# A nanobody against 2-isopropylmalate synthase

Our starting design was a nanobody of 112 residues, modelled with its three binding loops and part of its framework lying across helices, strands and loops of the target. That target was 2-isopropylmalate synthase from Methanosarcinales, possibly just one domain of it. Nothing was measured at the bench: every structure and every effect on binding was computed.

The target: MGKGSKREQAITLKEVSVMTGNIITPTAAVKAIIDGEEHIEANTGVGPVDAALGTLESMLGERFKVKIRDFKIAAISGGSDALAEVIIGVEDENGRTVTARAAREDIVMASVEAFVTGINRLISIDR

The starting nanobody: EVQLVESGGGLVQAGGSLRLSCVASGILVRSQVLAWYRQPPGNERDWVATIFREDPSYADSVKGRFTVSRDNAKNTLYLQMNSLEPEDTATYYCWDFLNRIWGQGTLVTVSS

Folding the sequences together gives this model.
């Protein structure tokens, strides 16, 4: 009934927090539901986006191997309050690539959401 | 306070080259996702290039002609523009996605 769906269950992002500053090592903590189980991990990075994406990569490395390709940012409608649309290419270990996007005022959240969307698409293809 | 200051714009003939600089203060360029945008006269701002980790990304219209890079010691983001075309005429802006700050822009005019 749900055996294939459980093994291929989508990743659900629950929490993301980042700490950064000029003298603070960028870190990110991520909570996600993966295969129906809650996982929490925190890692450092060279910047807040790198830390957040790197933490996700670490959480998934043993379950589903992916690479980030073509990190792009779409046009922003004017002003300092514009949304950032992040577009990420996500490649699985078989060389298949999907493109996913998310738009948020917070680039960390946009990046993480785009990445999770791409991973979930790759998972649904493998079913 | 975060500030981004672009420079290096000017008038250049088609086929020429120009290097733009974006000097940052209040942030470290190595730590941020920074991008170049451009606003042609009478149009919206269009994405040009982003650098993330060590990987640049480019709009199709500039791919192969423009190179984004940074110098962490000078806290500066660069855009090297080669084989310039009249369609590249625009005000070029540096953008910090995390702090949501634009620079004031630098005008590039490419004449035929």
């Amino acid at each position: 009934m749900g055996k294939g769906s459980k093994r291929e269950q989508a990743i659900t992002l629950k929490e993301v927090s980042v700490m950064t500053g000029n003298i603070i090592t960028p870190t990110a903590a991520v909570k996600a539901i993966i295969d129906g189980e809650e996982h929490i991990e925190a890692n450092t990075g060279v910047g807040p986006v790198d830390a957040a994406l790197g933490t996700l990569e670490s959480m998934l490395g043993e379950r589903f191997k992916v690479k980030i390709r073509d990190f792009k940012i779409a046009a922003i409608s004017g002003g300092s309050d514009a949304l950032a649309e992040v577009i990420i290419g996500v490649e699985d270990e078989n060389g298949r690539t999907v493109t996913a996007r998310a738009a948020r005022e917070d680039i960390v959240m946009a990046s993480v959401e785009a990445f999770v969307t791409g991973i979930n698409r790759l998972i649904s293809i493998d079913r | 306070e975060v500030q981004l200051v672009e420079s290096g714009g000017g008038l250049v003939q088609a086929g020429g080259s120009l290097r733009l600089s974006c000097v940052a203060s209040g942030i470290l360029v190595r730590s941020q996702v920074l991008a170049w945008y451009r606003q042609p006269p009478g149009n919206e701002r269009d994405w040009v290039a982003t650098i993330f980790r060590e990987d640049p990304s480019y709009a199709d219209s500039v791919k192969g002609r423009f190179t984004v890079s940074r110098d962490n010691a000078k806290n500066t983001l660069y855009l090297q523009m080669n084989s310039l075309e009249p369609e590249d005429t625009a005000t070029y802006y540096c953008w910090d996605f995390l702090n949501r700050i634009w620079g004031q822009g630098t005008l590039v005019t490419v004449s035929s």

Numbering ran sequentially along each chain, with no antibody scheme. In the binder's CDR2, Phe52 nestled against target Val49, Asp50, Leu53 and Phe71, while Arg53 formed salt bridges to target Asp50 and Glu57. In CDR3, Phe97 covered target Ile73, Ala84 and Ile107, and Arg100 hydrogen-bonded to the backbone of target Ala82 and Glu105. From CDR1, Ser31 bonded to the backbone of target Val46. A script chose the mutations, always applying them to the running best.

## Mutant 1

Relative to the running best, p.Leu28Phe/p.Arg30Tyr/p.Thr50Gln/p.Arg53Thr was predicted to strongly disfavor complex formation. Binder Leu28 and Arg30 had made little or no contact, but Thr50 had rested on target Ile73, and Arg53 had paired with the target's acids. The mutant could not be placed reliably. Losing the salt bridges was a plausible cause, though no mutation was tested alone here.

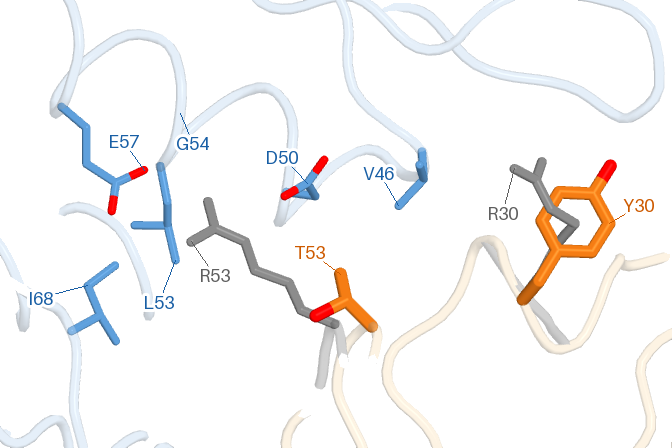
The p.Arg53Thr/p.Arg30Tyr mutations, overlaid on the earlier pose near target Val46, Asp50 and Glu57, with old side chains gray, new ones orange and target residues blue. Here and below, any dashes link polar atoms that lie close in one sampled model; only those that persist from model to model count as bonds in the text.

## Mutant 2

In the calculations, p.Leu28Pro/p.Gln32Arg/p.Phe97Leu/p.Arg100Glu appeared to compromise binding severely. No dependable structure emerged. Glutamate could not donate the hydrogen bonds that binder Arg100 had offered the target backbone, and its charge may have been unwelcome near target Asp81 and Glu105, but the other mutations could have mattered as much.

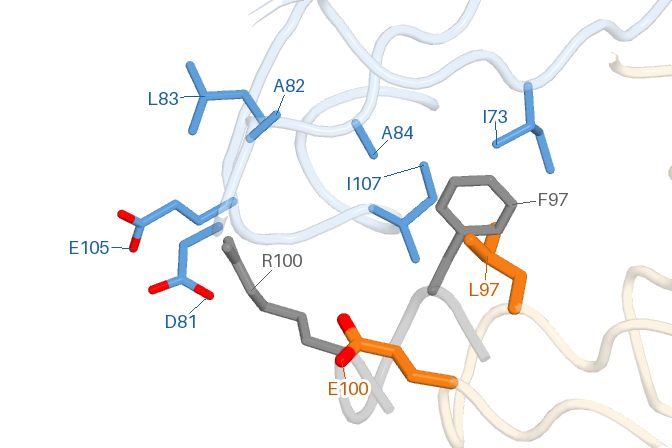
The p.Phe97Leu/p.Arg100Glu mutations beside target Ile73, Ala82, Glu105 and Ile107.

## Mutant 3

Per the model, binding after p.Gly26Arg/p.Leu28Arg/p.Phe52Lys/p.Ser57Asn moved sharply downward from the running best. The binder's position became uncertain. One suspect among the four was Lys52, which replaced the binder's aromatic ring with a charge where it had faced the target's nonpolar Val49, Leu53 and Phe71.

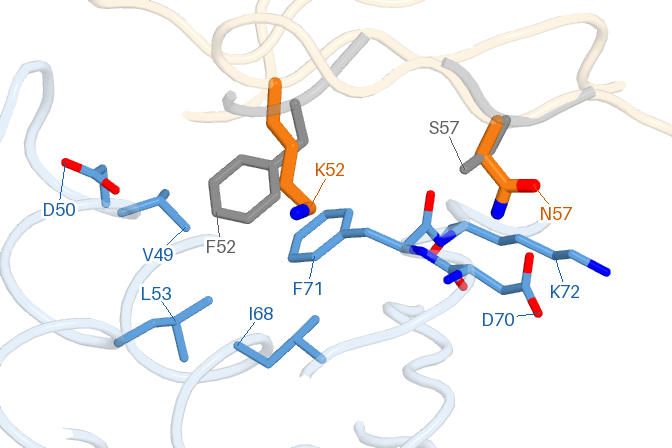
The p.Phe52Lys/p.Ser57Asn mutations, overlaid on the earlier pose near target Val49, Leu53, Phe71 and Lys72.

## Mutant 4

The binder with p.Gly26Trp/p.Arg30Tyr/p.Arg53His/p.Arg100Phe was a far weaker predicted hit than the running best. Its contacts could not be read with confidence. Histidine, shorter and mostly uncharged, was probably a poor substitute in the salt bridges of binder Arg53, and phenylalanine lacked the hydrogen-bonding side chain of Arg100. Neither effect could be separated from the added bulk in CDR1.

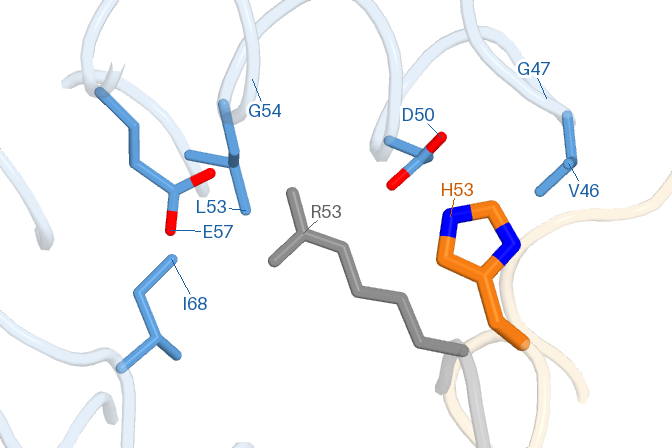
The p.Arg53His mutation, overlaid on the earlier pose near target Asp50 and Glu57.

## Mutant 5

Compared with the running best, p.Ser57Lys/p.Trp95Tyr seemed in the model to disfavor complex formation heavily. Binder Ser57 had bonded to the backbone of target Phe71 and leaned on target Lys72, while binder Trp95 had met target Ile76. Repulsion between lysines or a smaller ring could have hurt, but there was no trustworthy structure to decide between them.

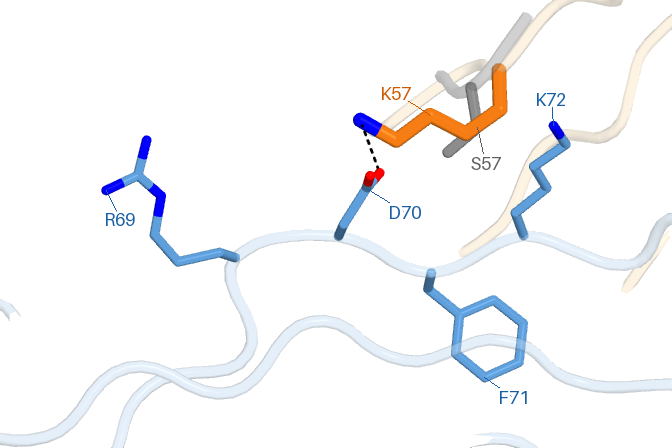
The p.Ser57Lys mutation beside target Asp70, Phe71 and Lys72.

## Mutant 6

By prediction, p.Gly26Ile/p.Phe52Leu/p.Ser57Ala/p.Phe97Tyr badly compromised binding. The binder lost the ring of Phe52 and the hydroxyl of Ser57, both residues that had met target Phe71, and gained a hydroxyl at position 97. With the complex left ill-defined, the cause stayed open.

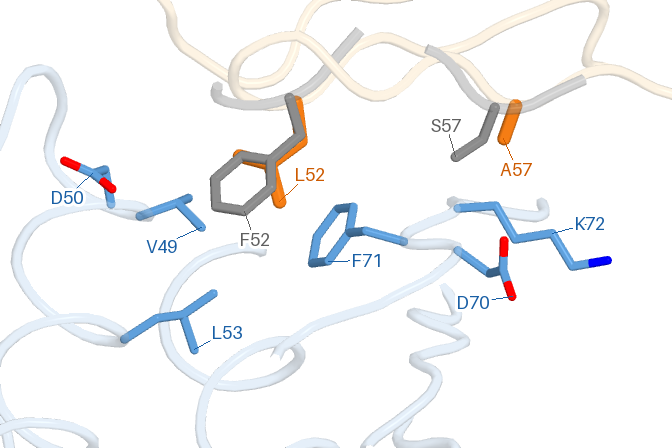
The p.Phe52Leu/p.Ser57Ala mutations beside target Val49, Leu53, Phe71 and Lys72.

## Mutant 7

Modelled binding after p.Gly26Ile/p.Leu28Gly/p.Ser31Arg/p.Phe97Gln moved downward relative to the running best. Binder Arg31 gave up serine's hydrogen bond to target Val46 and only grazed the surrounding surface. Binder Gln97 kept target Ile107 but let go of Ile73 and Ala84, and the binder's positions 26 and 28 made no lasting contact. No single change could be blamed.

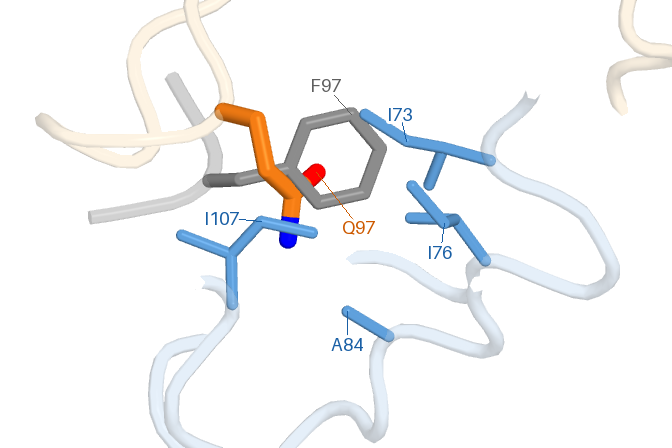
The p.Phe97Gln mutation beside target Ile73, Ile76, Ala84 and Ile107.

## Mutant 8

The binder with p.Thr50Lys came out as a much weaker predicted hit than the running best. This time one mutation was responsible. Compact binder Thr50 had sat against target Ile73, and a long, charged lysine probably fitted that nonpolar spot poorly, although the model gave no clear arrangement to confirm it.

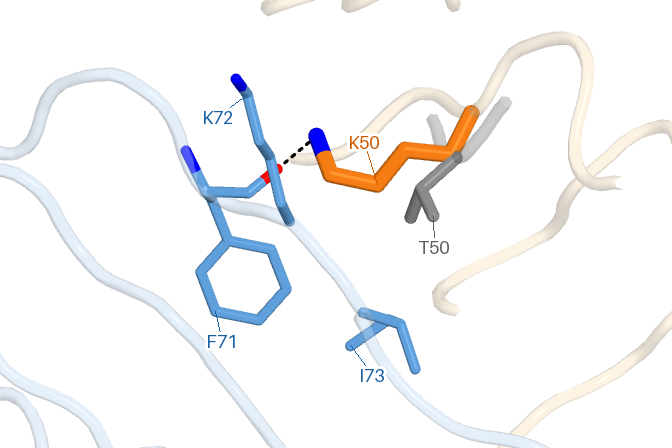
The p.Thr50Lys mutation beside target Phe71, Lys72 and Ile73.

## Mutant 9

Against the running best, still the starting design, p.Gly26Pro/p.Phe52Val/p.Ser57Tyr/p.Phe97Trp was computed to greatly disfavor complex formation. The binder's well-embedded Phe52 shrank while its contact residues 57 and 97 grew. Together these changes may have spoiled the fit, but the geometry was too uncertain to judge them individually.

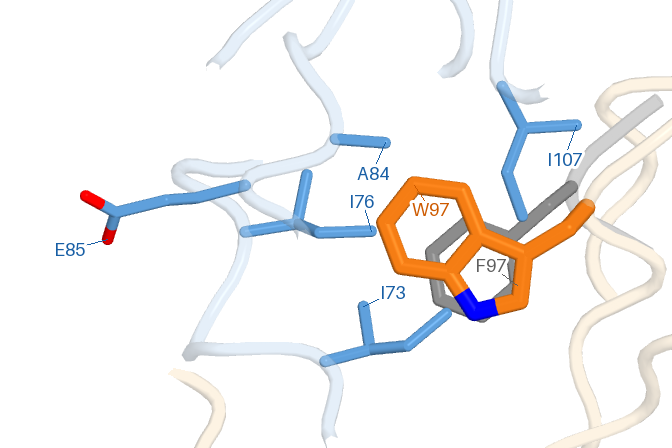
The p.Phe97Trp mutation, overlaid on the earlier pose near target Ile73, Ala84 and Ile107.

## Mutant 10

In the calculations, p.Phe97Ser appeared to boost binding, and this mutant became the running best. Binder Ser97 retained target Ile107 but no longer reached Ile73 or Ala84, and binder Arg100 lost its bond to the backbone of target Ala82. These losses did not explain the gain. They did caution against blaming mutant 7 on the same missing contacts at position 97.

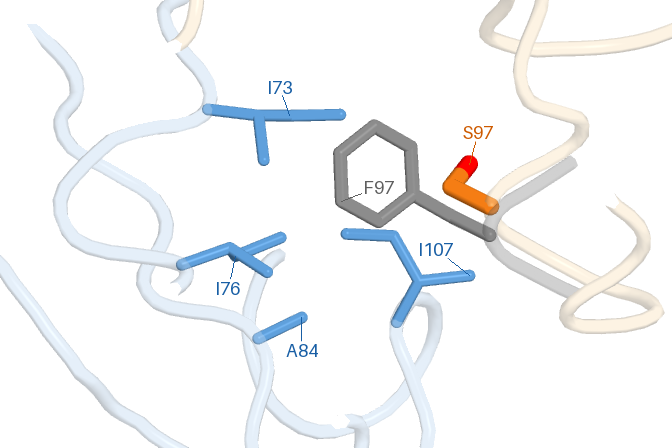
The p.Phe97Ser mutation beside target Ile73, Ile76, Ala84 and Ile107.

## Mutant 11

Per the model, binding after p.Val33Ile moved neither clearly up nor down, so the running best kept valine. Either side chain lay against target Val49, Phe71 and Ile73. Binder Thr50 lost touch with target Ile73, and binder Phe52 with target Asp50, so the extra carbon seemed to be tolerated through small adjustments nearby.

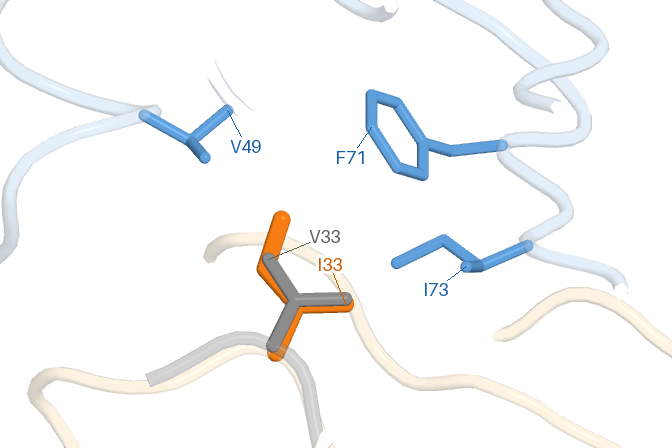
The p.Val33Ile mutation beside target Val49, Phe71 and Ile73.

## Mutant 12

The binder with p.Gln32Tyr/p.Asp55Phe/p.Ser97Trp/p.Leu98Asp was a stronger predicted hit than the running best, and all four mutations were carried forward. Where binder Gln32 had only brushed target Pro48, tyrosine lay across target Val46, Gly47 and Pro48. Binder Asp55 had lacked a stable partner, whereas phenylalanine covered the target strand from Ile68 to Phe71. Binder Trp97 recovered target Ile73 and Ala84 alongside Ile107. Binder Asp98 left target Ile107, stayed on Pro48 and hydrogen-bonded to the backbone of Val49, near a helix start, where exposed amides often suit a carboxylate.

The nanobody also shifted. Its Leu28, Arg30 and Ser31 settled against target Val46, while its Ser31 and Ser57 lost their bonds to the target backbone. Broader aromatic coverage plausibly helped, but the credit belonged to the whole set.

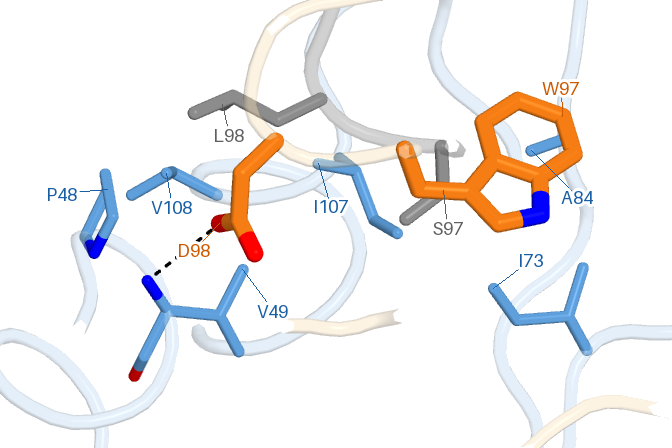
The p.Ser97Trp/p.Leu98Asp mutations beside target Pro48, Val49, Ile73, Ala84 and Ile107.

## Mutant 13

Relative to the new running best, p.Phe52Trp/p.Arg100Lys was predicted to strongly disfavor complex formation. Binder Trp52 kept target Val49, Leu53 and Phe71 but traded Asp50 for Ile68, and its neighbor Arg53 lost a hydrogen bond to the backbone of target Asp50. Binder Lys100 still bonded to target Glu105 but left Asp81. A new backbone bond from binder Glu1 to target Asn22 did not compensate. The larger ring may have disturbed CDR2, though this pair alone could not show that.

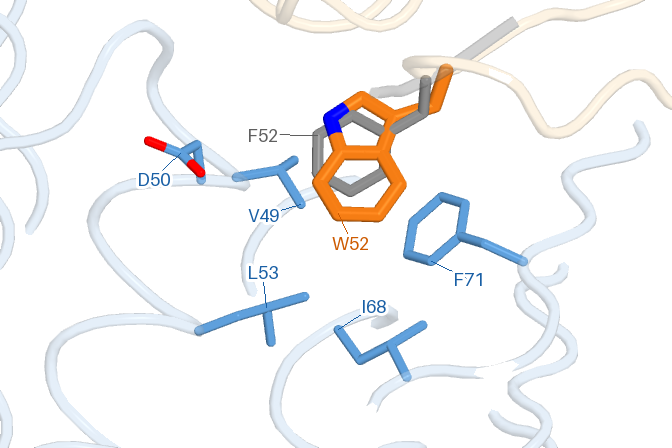
The p.Phe52Trp mutation beside target Val49, Asp50, Leu53, Ile68 and Phe71.

## Mutant 14

As computed, p.Ser31Ala/p.Pro56Thr appeared to boost binding, and both mutations joined the running best. Binder Ala31 touched target Val46 and Asp50 just as serine had, and binder position 56 had no consistent contact before or after. Binder Tyr32, however, gained a hydrogen bond to the backbone of target Val46. Shedding an unpaired hydroxyl or relaxing a proline-constrained loop might have helped, but the contacts settled little.

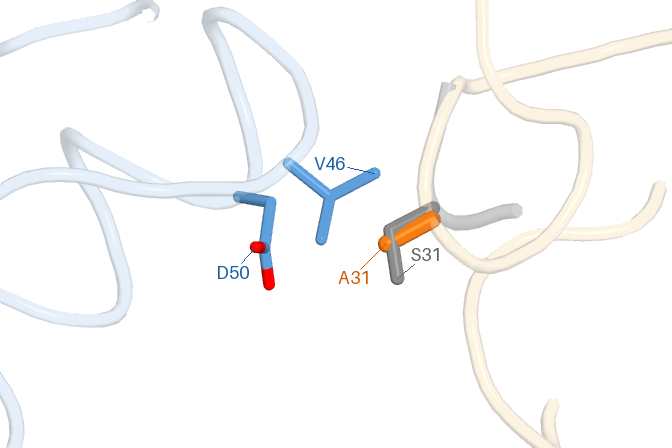
The p.Ser31Ala mutation beside target Val46 and Asp50.

## Mutant 15

Modelled binding after p.Arg53Asn fell far below that of the running best. Binder Arg53 had formed salt bridges with target Asp50 and Glu57 and bonded to the Asp50 backbone, whereas short, neutral asparagine merely skimmed Asp50. Binder Tyr32 also lost its bond to target Val46, while binder Trp47 picked up target Ala74. Both reach and positive charge apparently mattered, consistent with the threonine and histidine in mutants 1 and 4.

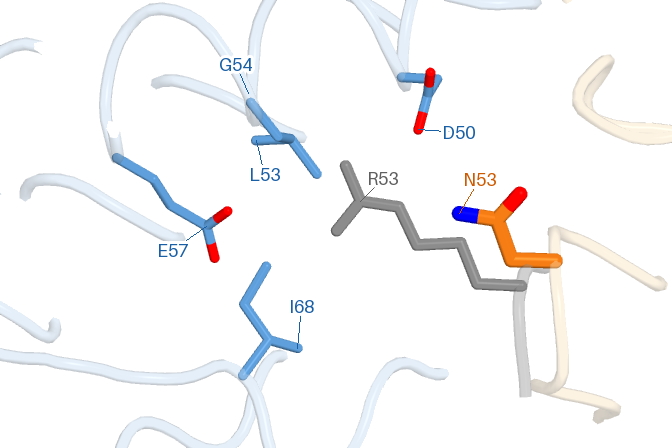
The p.Arg53Asn mutation beside target Asp50, Leu53 and Glu57.

## Mutant 16

The binder with p.Arg100Lys was predicted to be a hit comparable to the running best, which kept its arginine. Binder Arg100 had bonded to the backbone of target Ser80 and Glu105, and lysine held only the latter. The bond from binder Tyr32 to target Val46 vanished too, suggesting it was dispensable. By inference, p.Phe52Trp was the likelier culprit in mutant 13, although the backgrounds differed slightly.

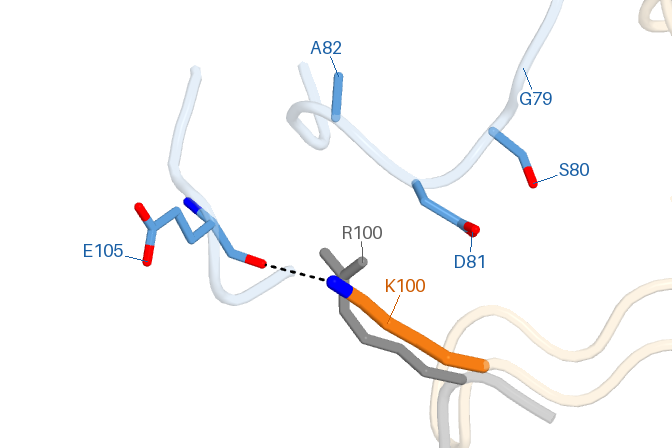
The p.Arg100Lys mutation beside target Ser80, Asp81 and Glu105.

## What the target wanted from a binder

The overall best was mutant 14, predicted to bind far better than the start. It differed from that design by p.Ser31Ala/p.Gln32Tyr/p.Asp55Phe/p.Pro56Thr/p.Phe97Trp/p.Leu98Asp, and its interface was modelled with confidence.

Its sequence: EVQLVESGGGLVQAGGSLRLSCVASGILVRAYVLAWYRQPPGNERDWVATIFREFTSYADSVKGRFTVSRDNAKNTLYLQMNSLEPEDTATYYCWDWDNRIWGQGTLVTVSS

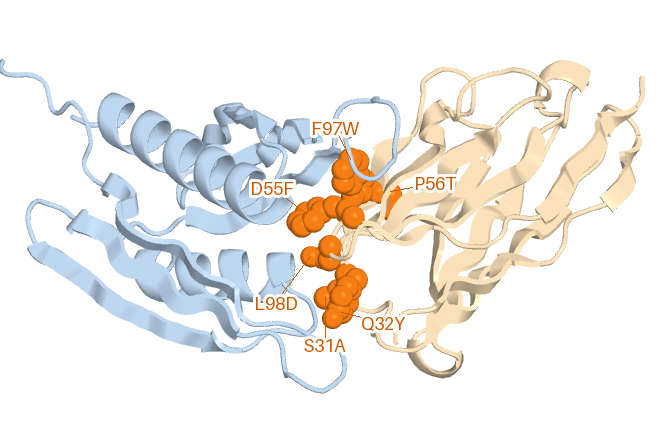
The whole final complex, with the target pale blue, the binder pale orange and the side chains that differ from the start as orange spheres.

The predictions favored a binder anchored by CDR2: a compact threonine at 50 against target Ile73, phenylalanine at 52 against target Val49, Leu53 and Phe71, and arginine at 53 reaching target Asp50 and Glu57. Around that core they favored, as a group, binder aromatics at 32, 55 and 97 with aspartate at 98, followed by the pair of alanine at 31 and threonine at 56. Binder position 97 followed no simple size rule, since serine had also beaten phenylalanine, while 33 tolerated isoleucine and 100 tolerated lysine.

The clearest things to avoid, by these predictions, were lysine at binder position 50 and a short, neutral residue at 53. Every mutant that replaced the binder's Phe52 also fared far worse, though always alongside other mutations, so the predictions favored keeping that core intact and building contact around it.